The binder in this exercise covers a patch of helix, strand and loop on a response regulator from Mesorhizobium, possibly one domain of a larger protein. Much of that surface is nonpolar, with a few charged side chains among the rest. The binder is a nanobody of 121 residues.

The target sequence: MGVEKQTVLVLEDEVLISMDVEEALIEAGFHVAALRSCVDAAAFLADHRPDAAVLDVRLTDGDCSAIARHLVDQGVPFVVHTGMISEGQDPVFLLGARVTKPAGATAIVDRVKALLTVA

The starting nanobody: QVQLQESGGGLEQPGGSLRLSCATSGVNARIYGMGWYRQAPGKQRELVATFPFVYTINYADFVEGRFTISRDNAKNTVYLQMNGLRPEDTAVYYCHAVIFNYPLDEFLQYWGQGTQVTVSS

A model of the two together, with the target as the first chain:
């Protein structure tokens, strides 16, 4: 049984960053669900389970800690793509692999691959 | 109520080994992961390793395969086996835990007091 392309949820509201990450992930062989809000991510997760996620800690509609909690409950590993380390971040984000902005999209792809190489 | 207690630090020579331990107590909530951070004088605290209990262990790049985080069968203690120690590993090493508090319906984090690791130059 072969494995079809794995799906990566990308939750990022900065358009250029989202495009760069999405393009790099597609080139690396992933399907990408690129979403820009916590509301859209919640709707996606109600019907889908991605294989991994790339999360920004803060989006236009607020802190996406509920999304991160859902991913933890579903056993979905994630990368945290954050511009700043903040004392106010929900500790759930510490369960993910961190890549600090403005790291290149290659760094994110490498971390996603590392997360997905463990059964 | 939750307390993290580190032990196992000390002075070592380059190329040597140390094993850090972190025991938890006072936990009445689910622990989602534990990890180790370090802070050298004049530097920011930085991640060494995290063990999200349902996910892949994650190591900082500088570890370069020299350190291994593990958990005992009782699951109240995590360890950091440190091999191939270098002078730049000199720092205070802190145990860290992420715990879900059901009454508060939120994730909380806790830090230990820290244990000094010194690698002679």
């Amino acid at each position: 049984m072969g494995v079809e392309k794995q799906t990566v949820l990308v939750l990022e509201d900065e358009v250029l960053i989202s495009m760069d990450v999405e393009e790099a992930l597609i080139e690396a062989g992933f399907h990408v669900a690129a979403l820009r809000s916590c509301v859209d991510a919640a709707a996606f997760l109600a019907d889908h389970r991605p294989d991994a996620a790339v999360l920004d800690v803060r989006l236009t509609d607020g802190d996406c800690s509920a999304i991160a909690r859902h991913l933890v409950d579903q056993g979905v590993p994630f990368v945290v793509h954050t511009g700043m380390i903040s004392e106010g971040q929900d500790p759930v984000f510490l369960l993910g692999a961190r890549v600090t902005k403005p790291a290149g999209a290659t760094a994110i792809v490498d971390r996603v691959k590392a997360l997905l190489t463990v059964a | 109520q939750v307390q993290l207690q580190e032990s196992g630090g000390g002075l070592e020579q380059p190329g040597g080994s140390l094993r850090l331990s972190c025991a938890t107590s006072g936990v009445n909530a689910r622990i989602y992961g534990m990890g180790w951070y370090r802070q050298a004088p004049g530097k920011q605290r930085e991640l060494v390793a995290t063990f999200p209990f349902v996910y892949t262990i994650n190591y900082a790049d500088f570890v370069e395969g020299r350190f291994t985080i593990s958990r005992d069968n009782a699951k109240n203690t995590v360890y950091l086996q440190m091999n191939g120690l270098r002078p730049e590993d000199t720092a205070v090493y802190y145990c860290h835990a992420v715990i879900f508090n059901y009454p508060l319906d939120e994730f909380l984090q806790y830090w230990g007091q820290g244990t000094q690791v010194t690698v002679s130059s």

Every structure and every change in binding here comes from computation, and none from measurement. Residues are numbered sequentially along each chain, without an antibody numbering scheme. Mutations are always in the nanobody, and each candidate is built on and compared with the current lead, the best design so far. At first that is the starting sequence, which has no reliably predicted position on the target.

## A hydroxyl in CDR3

F107 in CDR3 has no contacts we can yet trust. What happens when F107Y adds a hydroxyl to its ring? The candidate ranks lower. Its placement is also uncertain, so no particular contact can be blamed.

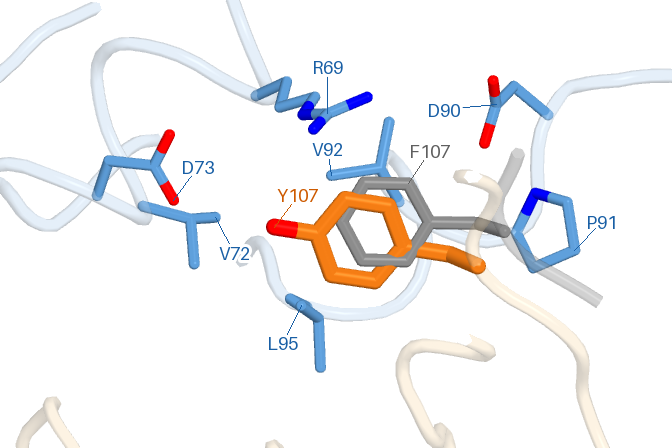
F107Y near target R69, P91, V92 and L95, with the old side chain gray, the new one orange and target residues blue, as in all close-ups. Throughout, dashed lines are the polar contacts of just the one model drawn; some don't hold up in repeat predictions, and the text doesn't count them.

## Two larger rings

Y55 in CDR2 and Q109 in CDR3 likewise have no known partners. Does the added aromatic surface of Y55W and Q109Y help? The pair is predicted to be deleterious. Large rings can bury much surface, but no dependable binding arrangement emerges here.

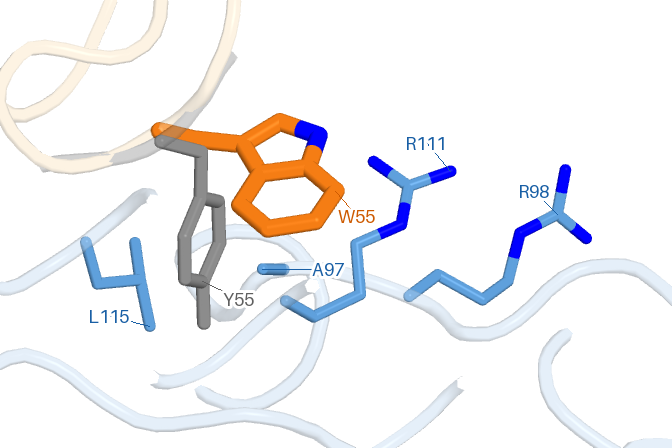
Y55W near target A97, R98, R111 and L115, with the old binder laid onto the new pose.

## An acid at 55

What if Y55D trades that same unplaced tyrosine for a short acid? The change is predicted to be about neutral. The complex remains ill defined, and the starting sequence stays the current lead.

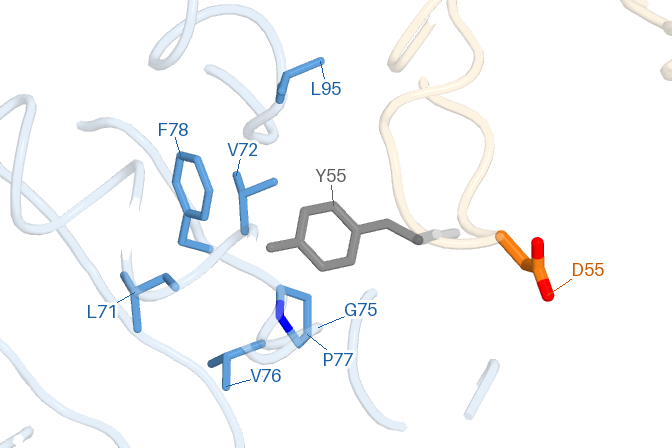
Y55D near target V72, P77, F78 and L95.

## Moving an aromatic

Y32I removes a ring from CDR1, while L108Y adds one to CDR3, both at positions without established contacts. How does the exchange fare? The modelled interaction gets weaker. With neither design convincingly docked, the structures offer no reason.

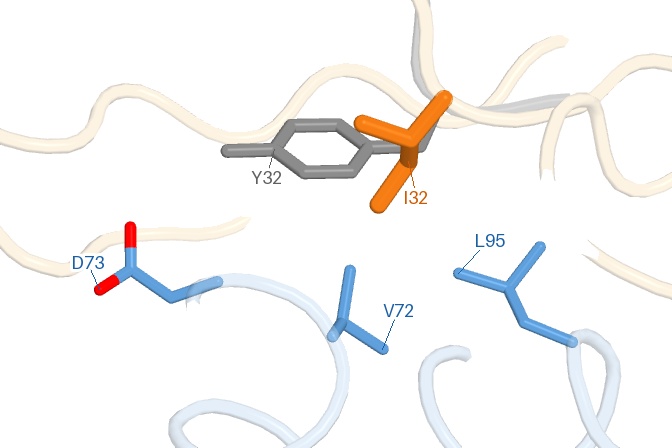
Y32I near target V72, D73 and L95.

## An amide and a lysine

Can two polar substitutions, Y55N in CDR2 and V98K in CDR3, improve on residues whose partners are still unknown? This candidate ranks below the current lead. It too lacks a trustworthy placement, and the two effects cannot be separated.

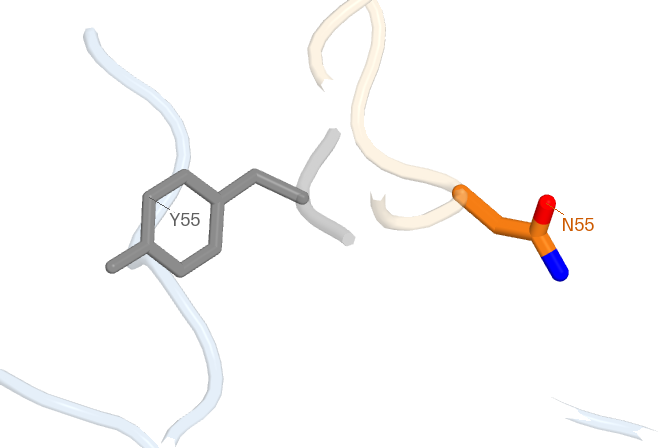
Y55N, with the old binder laid onto the new pose and no target residue close enough to draw.

## Two positions in CDR2

F53L replaces a ring with a smaller nonpolar side chain, and N58E introduces a negative charge. Neither old residue has an assignable contact, so what would you expect? The pair is predicted to be beneficial and becomes the current lead.

A credible complex now appears. E58 lies against target A97 and forms a salt bridge with target R111, while L53 has no consistent partner. Charge pairing plausibly helps position the nanobody, though the leucine may also contribute by shaping the loop.

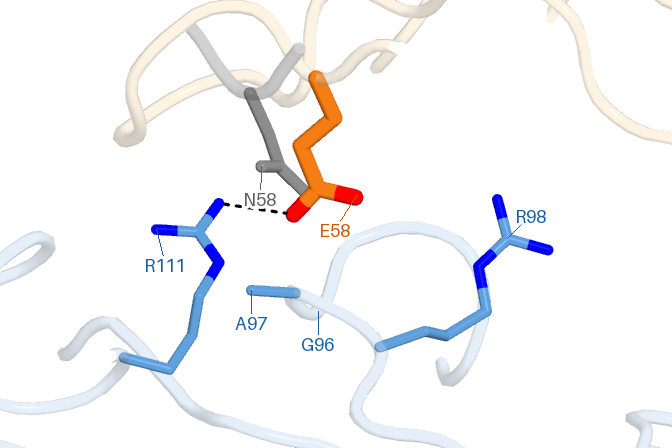
N58E near target G96, A97, R98 and R111.

## Relocating a charge

E58N takes away the acid that meets target A97 and R111, and L108E places one in CDR3, where leucine only grazes target P91. Are the two sites interchangeable? The candidate ranks lower, and its placement becomes uncertain again. Losing the salt bridge is a likely cause, but a charge near the nonpolar proline could also be costly.

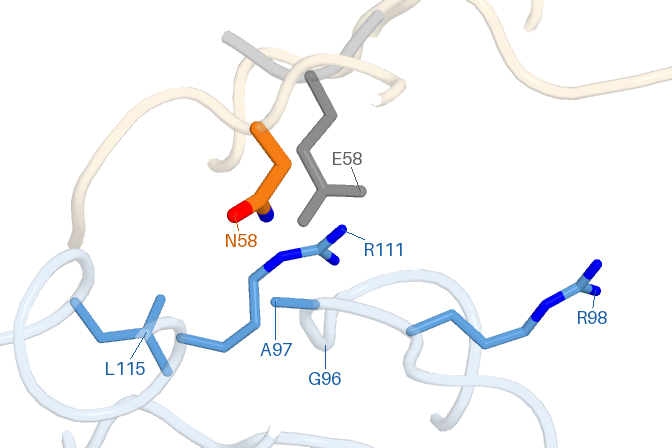
E58N near target A97, R98, R111 and L115.

## Positions 32 and 50

Nanobody Y32 rests on target V72 and L95, whereas T50 in CDR2 makes no lasting contact. What do Y32V and T50D do together? They are predicted to be deleterious, and the complex loses definition. Valine may leave nonpolar surface uncovered, or aspartate may disturb the base of CDR2.

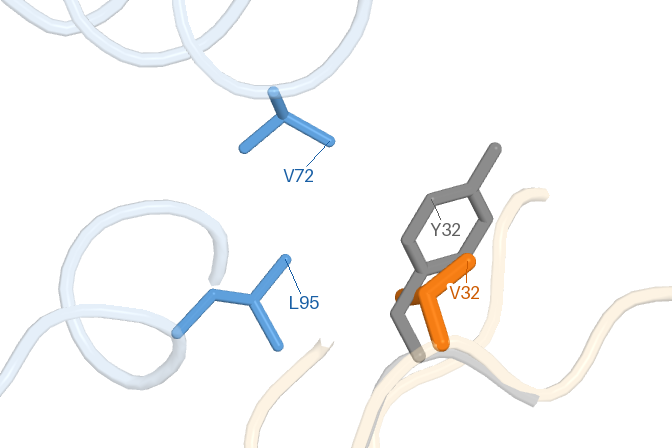
Y32V near target V72 and L95.

## The proline in CDR2

Nanobody P52 just brushes target L95. How does P52L, which frees the backbone and extends the side chain, affect things? The modelled interaction gets stronger, and this is the new current lead.

L52 lies along target L95, G96 and A97. Its neighbour L53 now touches target V72 and makes a backbone-to-backbone hydrogen bond with L95, and E58 gains a salt bridge with target R98. Nanobody Y55 leaves target P77, L95 and G96. This single mutation apparently lets CDR2 reseat itself, with better nonpolar packing and backbone pairing.

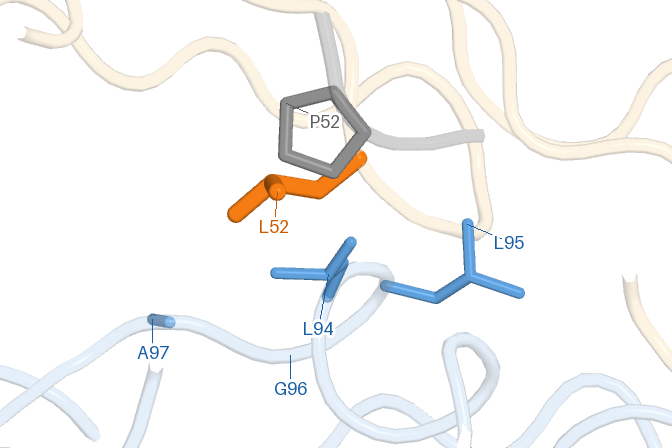
P52L near target L94, L95, G96 and A97.

## Proline and glycine

Nanobody L53 contacts target V72 and F78 besides bonding to L95, and nanobody V98 sits against target P91, L94 and L95. What follows from L53P with V98G? The candidate ranks far lower and has no reliable placement. Proline lacks a backbone NH and restricts the loop, while glycine has no side chain to bury, so either could undermine the hold around target L95.

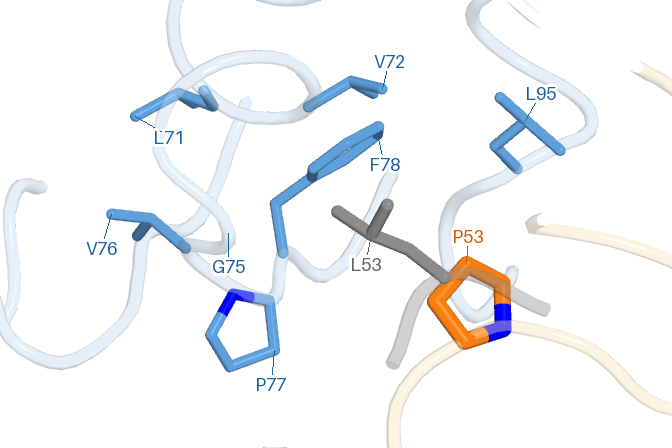
L53P near target V72, F78 and L95.

## One smaller, one larger

E58 pairs with target R98, and F107 covers target R69, P91, V92 and L95. How do E58G and F107W balance out? The modelled interaction gets much weaker. G58 has no steady partner, while W107 touches target V72, D90, P91, V92 and L95. The broad tryptophan contact may fail to repay the lost salt bridge, or may itself fit poorly.

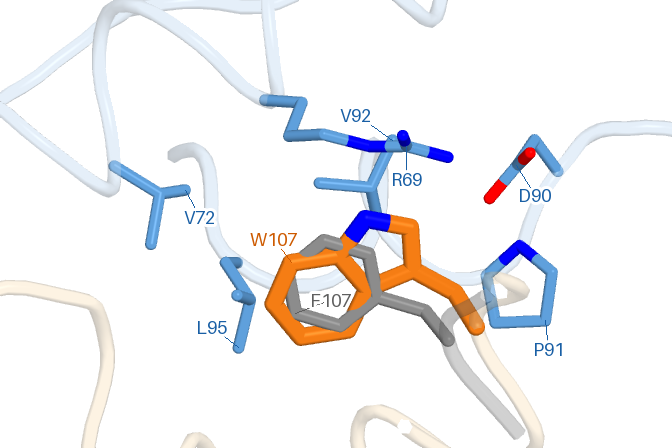
F107W near target R69, V72, D90, P91, V92 and L95.

## Reshaping two nonpolar residues

Consider again L53, on target V72, F78 and L95, and V98, on target P91, L94 and L95. Are L53V and V98M, which both stay hydrophobic, tolerated? They are predicted to be strongly deleterious, leaving no well-defined complex. Shape probably matters at one or both sites: valine is shorter than leucine and branches earlier, and methionine is longer than valine.

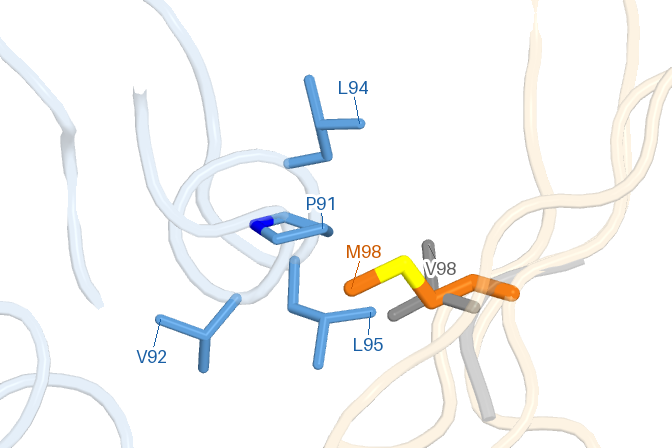
V98M near target P91, V92, L94 and L95.

## Positions 32 and 107

Y32 meets target V72 and L95, and F107 spans target R69, P91, V92 and L95. What happens when Y32V and F107G remove both rings? The candidate falls far down the ranking and cannot be placed with confidence. Lost packing may contribute, as may the extra flexibility glycine gives CDR3.

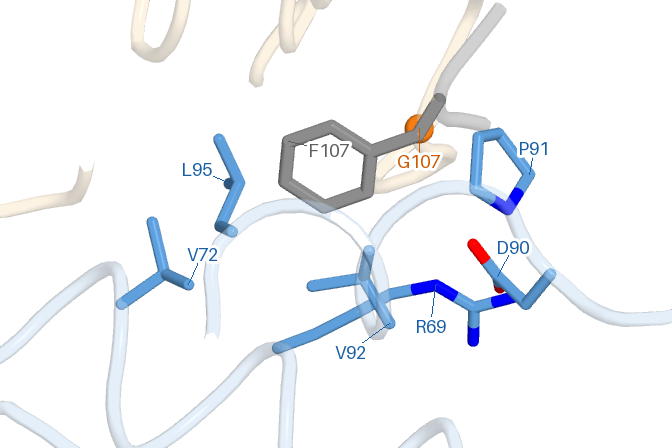
F107G near target R69, P91, V92 and L95.

## Neighbours at 55 and 56

In the current lead, Y55 has no regular partner, and T56 only skims target L115 and V118. What do Y55D and T56N bring? The candidate ranks higher and takes over as the current lead.

N56 settles against target L115 and V118, and D55 lightly touches V118. The closer fit of asparagine may explain the gain. Y55D alone was about neutral earlier, but on a different background, so the credit stays shared.

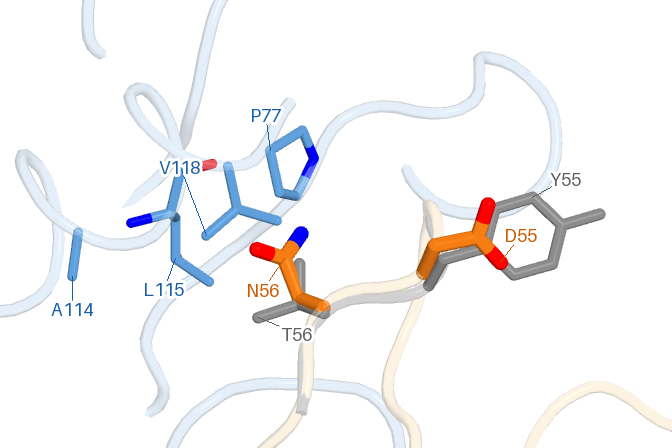
T56N and Y55D near target P77, A114, L115 and V118.

## Methionine at 52

Nanobody L52 runs along target L95, G96 and A97. Does the similarly sized side chain of L52M serve as well? The modelled interaction gets weaker. Methionine reaches the same three residues, so the contacts do not explain the difference. Perhaps branched, less flexible leucine fits this surface more snugly.

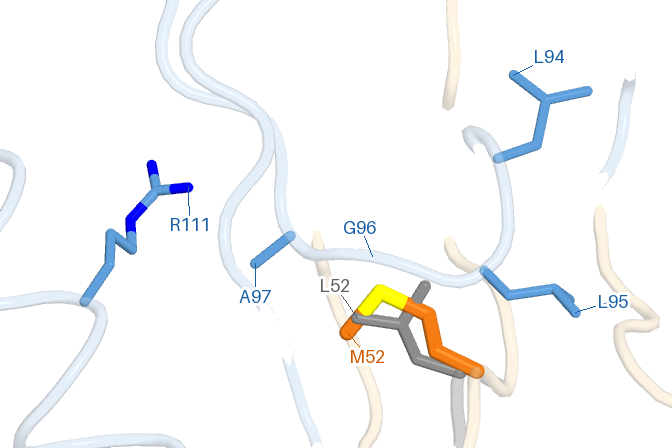
L52M near target L94, L95, G96, A97 and R111.

## A change in each loop

A29 in CDR1 and P103 in CDR3 have no persistent contacts, while V54 in CDR2 touches target G75. What is the effect of A29V, V54G and P103V together? The trio is predicted to be beneficial and is carried forward as the current lead.

None of the new residues holds a steady contact. Nanobody L53 shifts from target F78 to G75, and F107 loses a contact with target V72. The gain may come from altered loop shapes, but cannot be assigned to one mutation.

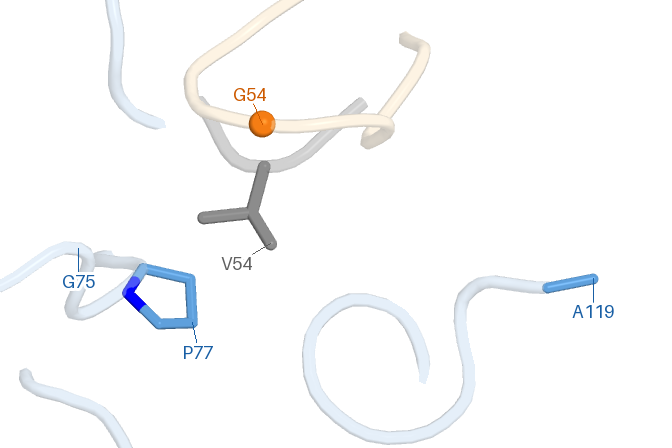
V54G near target G75, P77 and A119.

## Isoleucine, serine and methionine

L53 now touches target V72 and G75 and bonds to L95. V98 meets target P91, L94 and L95, and L108 grazes P91. How do L53I, V98S and L108M fare? The candidate ranks much lower.

I53 keeps the leucine's contacts and hydrogen bond, adding packing against target L95, and M108 still grazes P91. S98, however, retains only L95, and nanobody F107 slips from target P91 toward V72. A small polar residue at 98 is the likeliest culprit, though it is not tested alone.

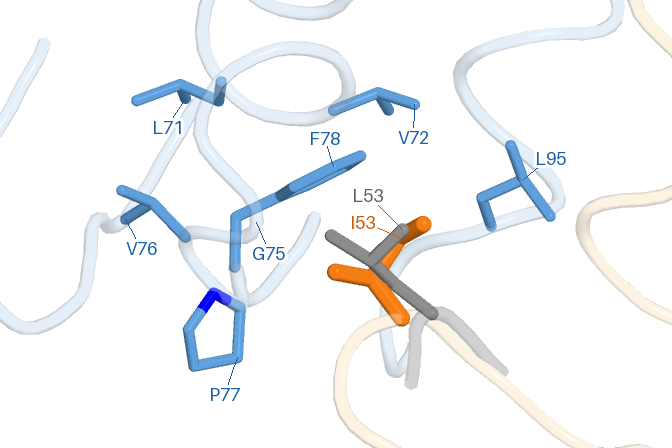
L53I near target V72, G75 and L95.

## Positions 32, 107 and 108

Y32 lies on target V72 and L95, F107 on target R69, P91 and V92, and L108 at the edge of P91. What do you expect from Y32N, F107A and L108I? The combination is predicted to be roughly neutral, and the current lead stays.

N32 keeps target L95, A107 keeps P91 and V92, and I108 has no steady contact. Meanwhile nanobody F100 picks up target V72 and V92, and Y102 also reaches V72. These CDR3 rings seem to compensate, so neither original aromatic is indispensable on this background.

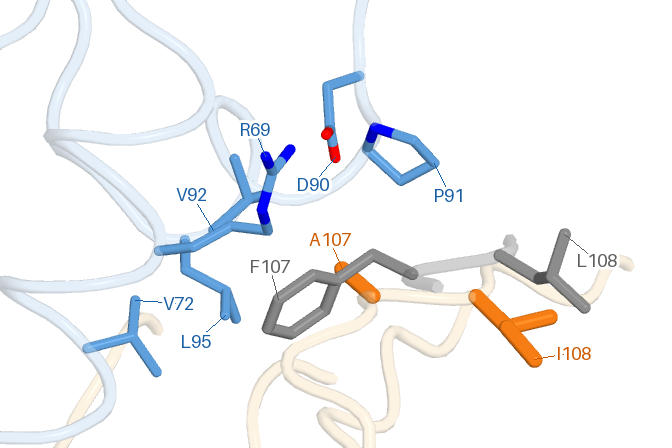
F107A and L108I near target R69, P91, V92 and L95.

## Arginine and tyrosine in CDR2

L53 rests on target V72 and G75 with its backbone bonded to L95, and D55 lightly touches target V118. Where do L53R and D55Y take the design? It ranks lower.

R53 keeps the bond to L95 and adds one to the backbone of target V72, but loses the leucine's packing. Y55 still only brushes V118. An exposed hydrogen bond may be poor payment for nonpolar contact, although the changes at 53 and 55 cannot be separated.

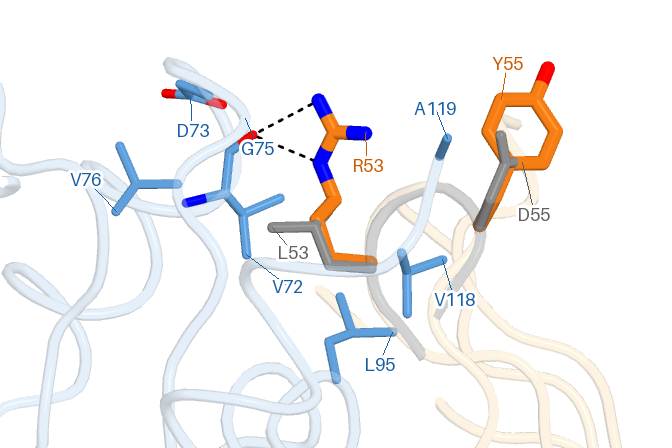
L53R and D55Y near target V72, G75, L95 and V118.

## What this target wants

The best design carries A29V, P52L, F53L, V54G, Y55D, T56N, N58E and P103V. It ranks far above the start, and its predicted interface is moderately confident.

Its sequence: QVQLQESGGGLEQPGGSLRLSCATSGVNVRIYGMGWYRQAPGKQRELVATFLLGDNIEYADFVEGRFTISRDNAKNTVYLQMNGLRPEDTAVYYCHAVIFNYVLDEFLQYWGQGTQVTVSS

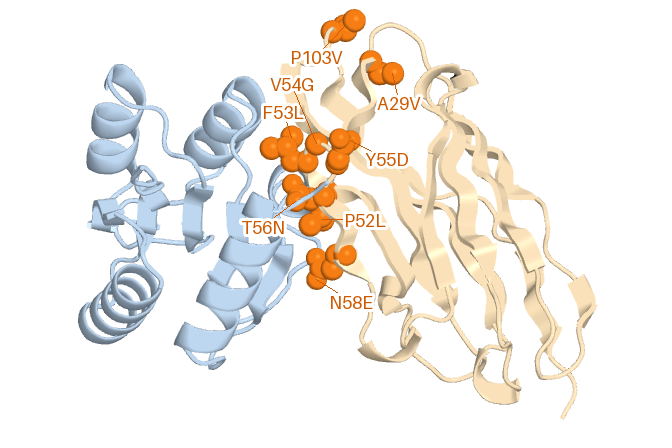
The whole final complex, with the target pale blue, the binder pale orange and side chains that differ from the start as orange spheres.

The predictions favor a close nonpolar fit around target L95. Nanobody L52 covers target L95 through A97, and leucine outranks both proline and methionine there, each in a single-mutation comparison. Nanobody L53 supplies packing on target V72 and G75 and a backbone hydrogen bond to L95, while V98 fits against target P91, L94 and L95. Every candidate that replaces L53 or V98 ranks lower, though always with other mutations present.

Around this centre, the predictions favor an acid at nanobody position 58, which pairs with target R111 in the best design and with R98 in an earlier lead. N56 contacts target L115 and V118. Nanobody D105 forms a salt bridge with target R69, and framework Y37 hydrogen-bonds to target R98, but neither is tested by mutation. Y32, F100, F107 and Q109 cover target R69, V72, P91, V92 and L95 between them, and the aromatics appear able to redistribute that work.

The predictions argue against removing the charge at 58, putting proline at 52 or 53, or changing the size or polarity of V98. They also give no reason to add aromatic bulk for its own sake, or to assume that one hydrophobic side chain can stand in for another.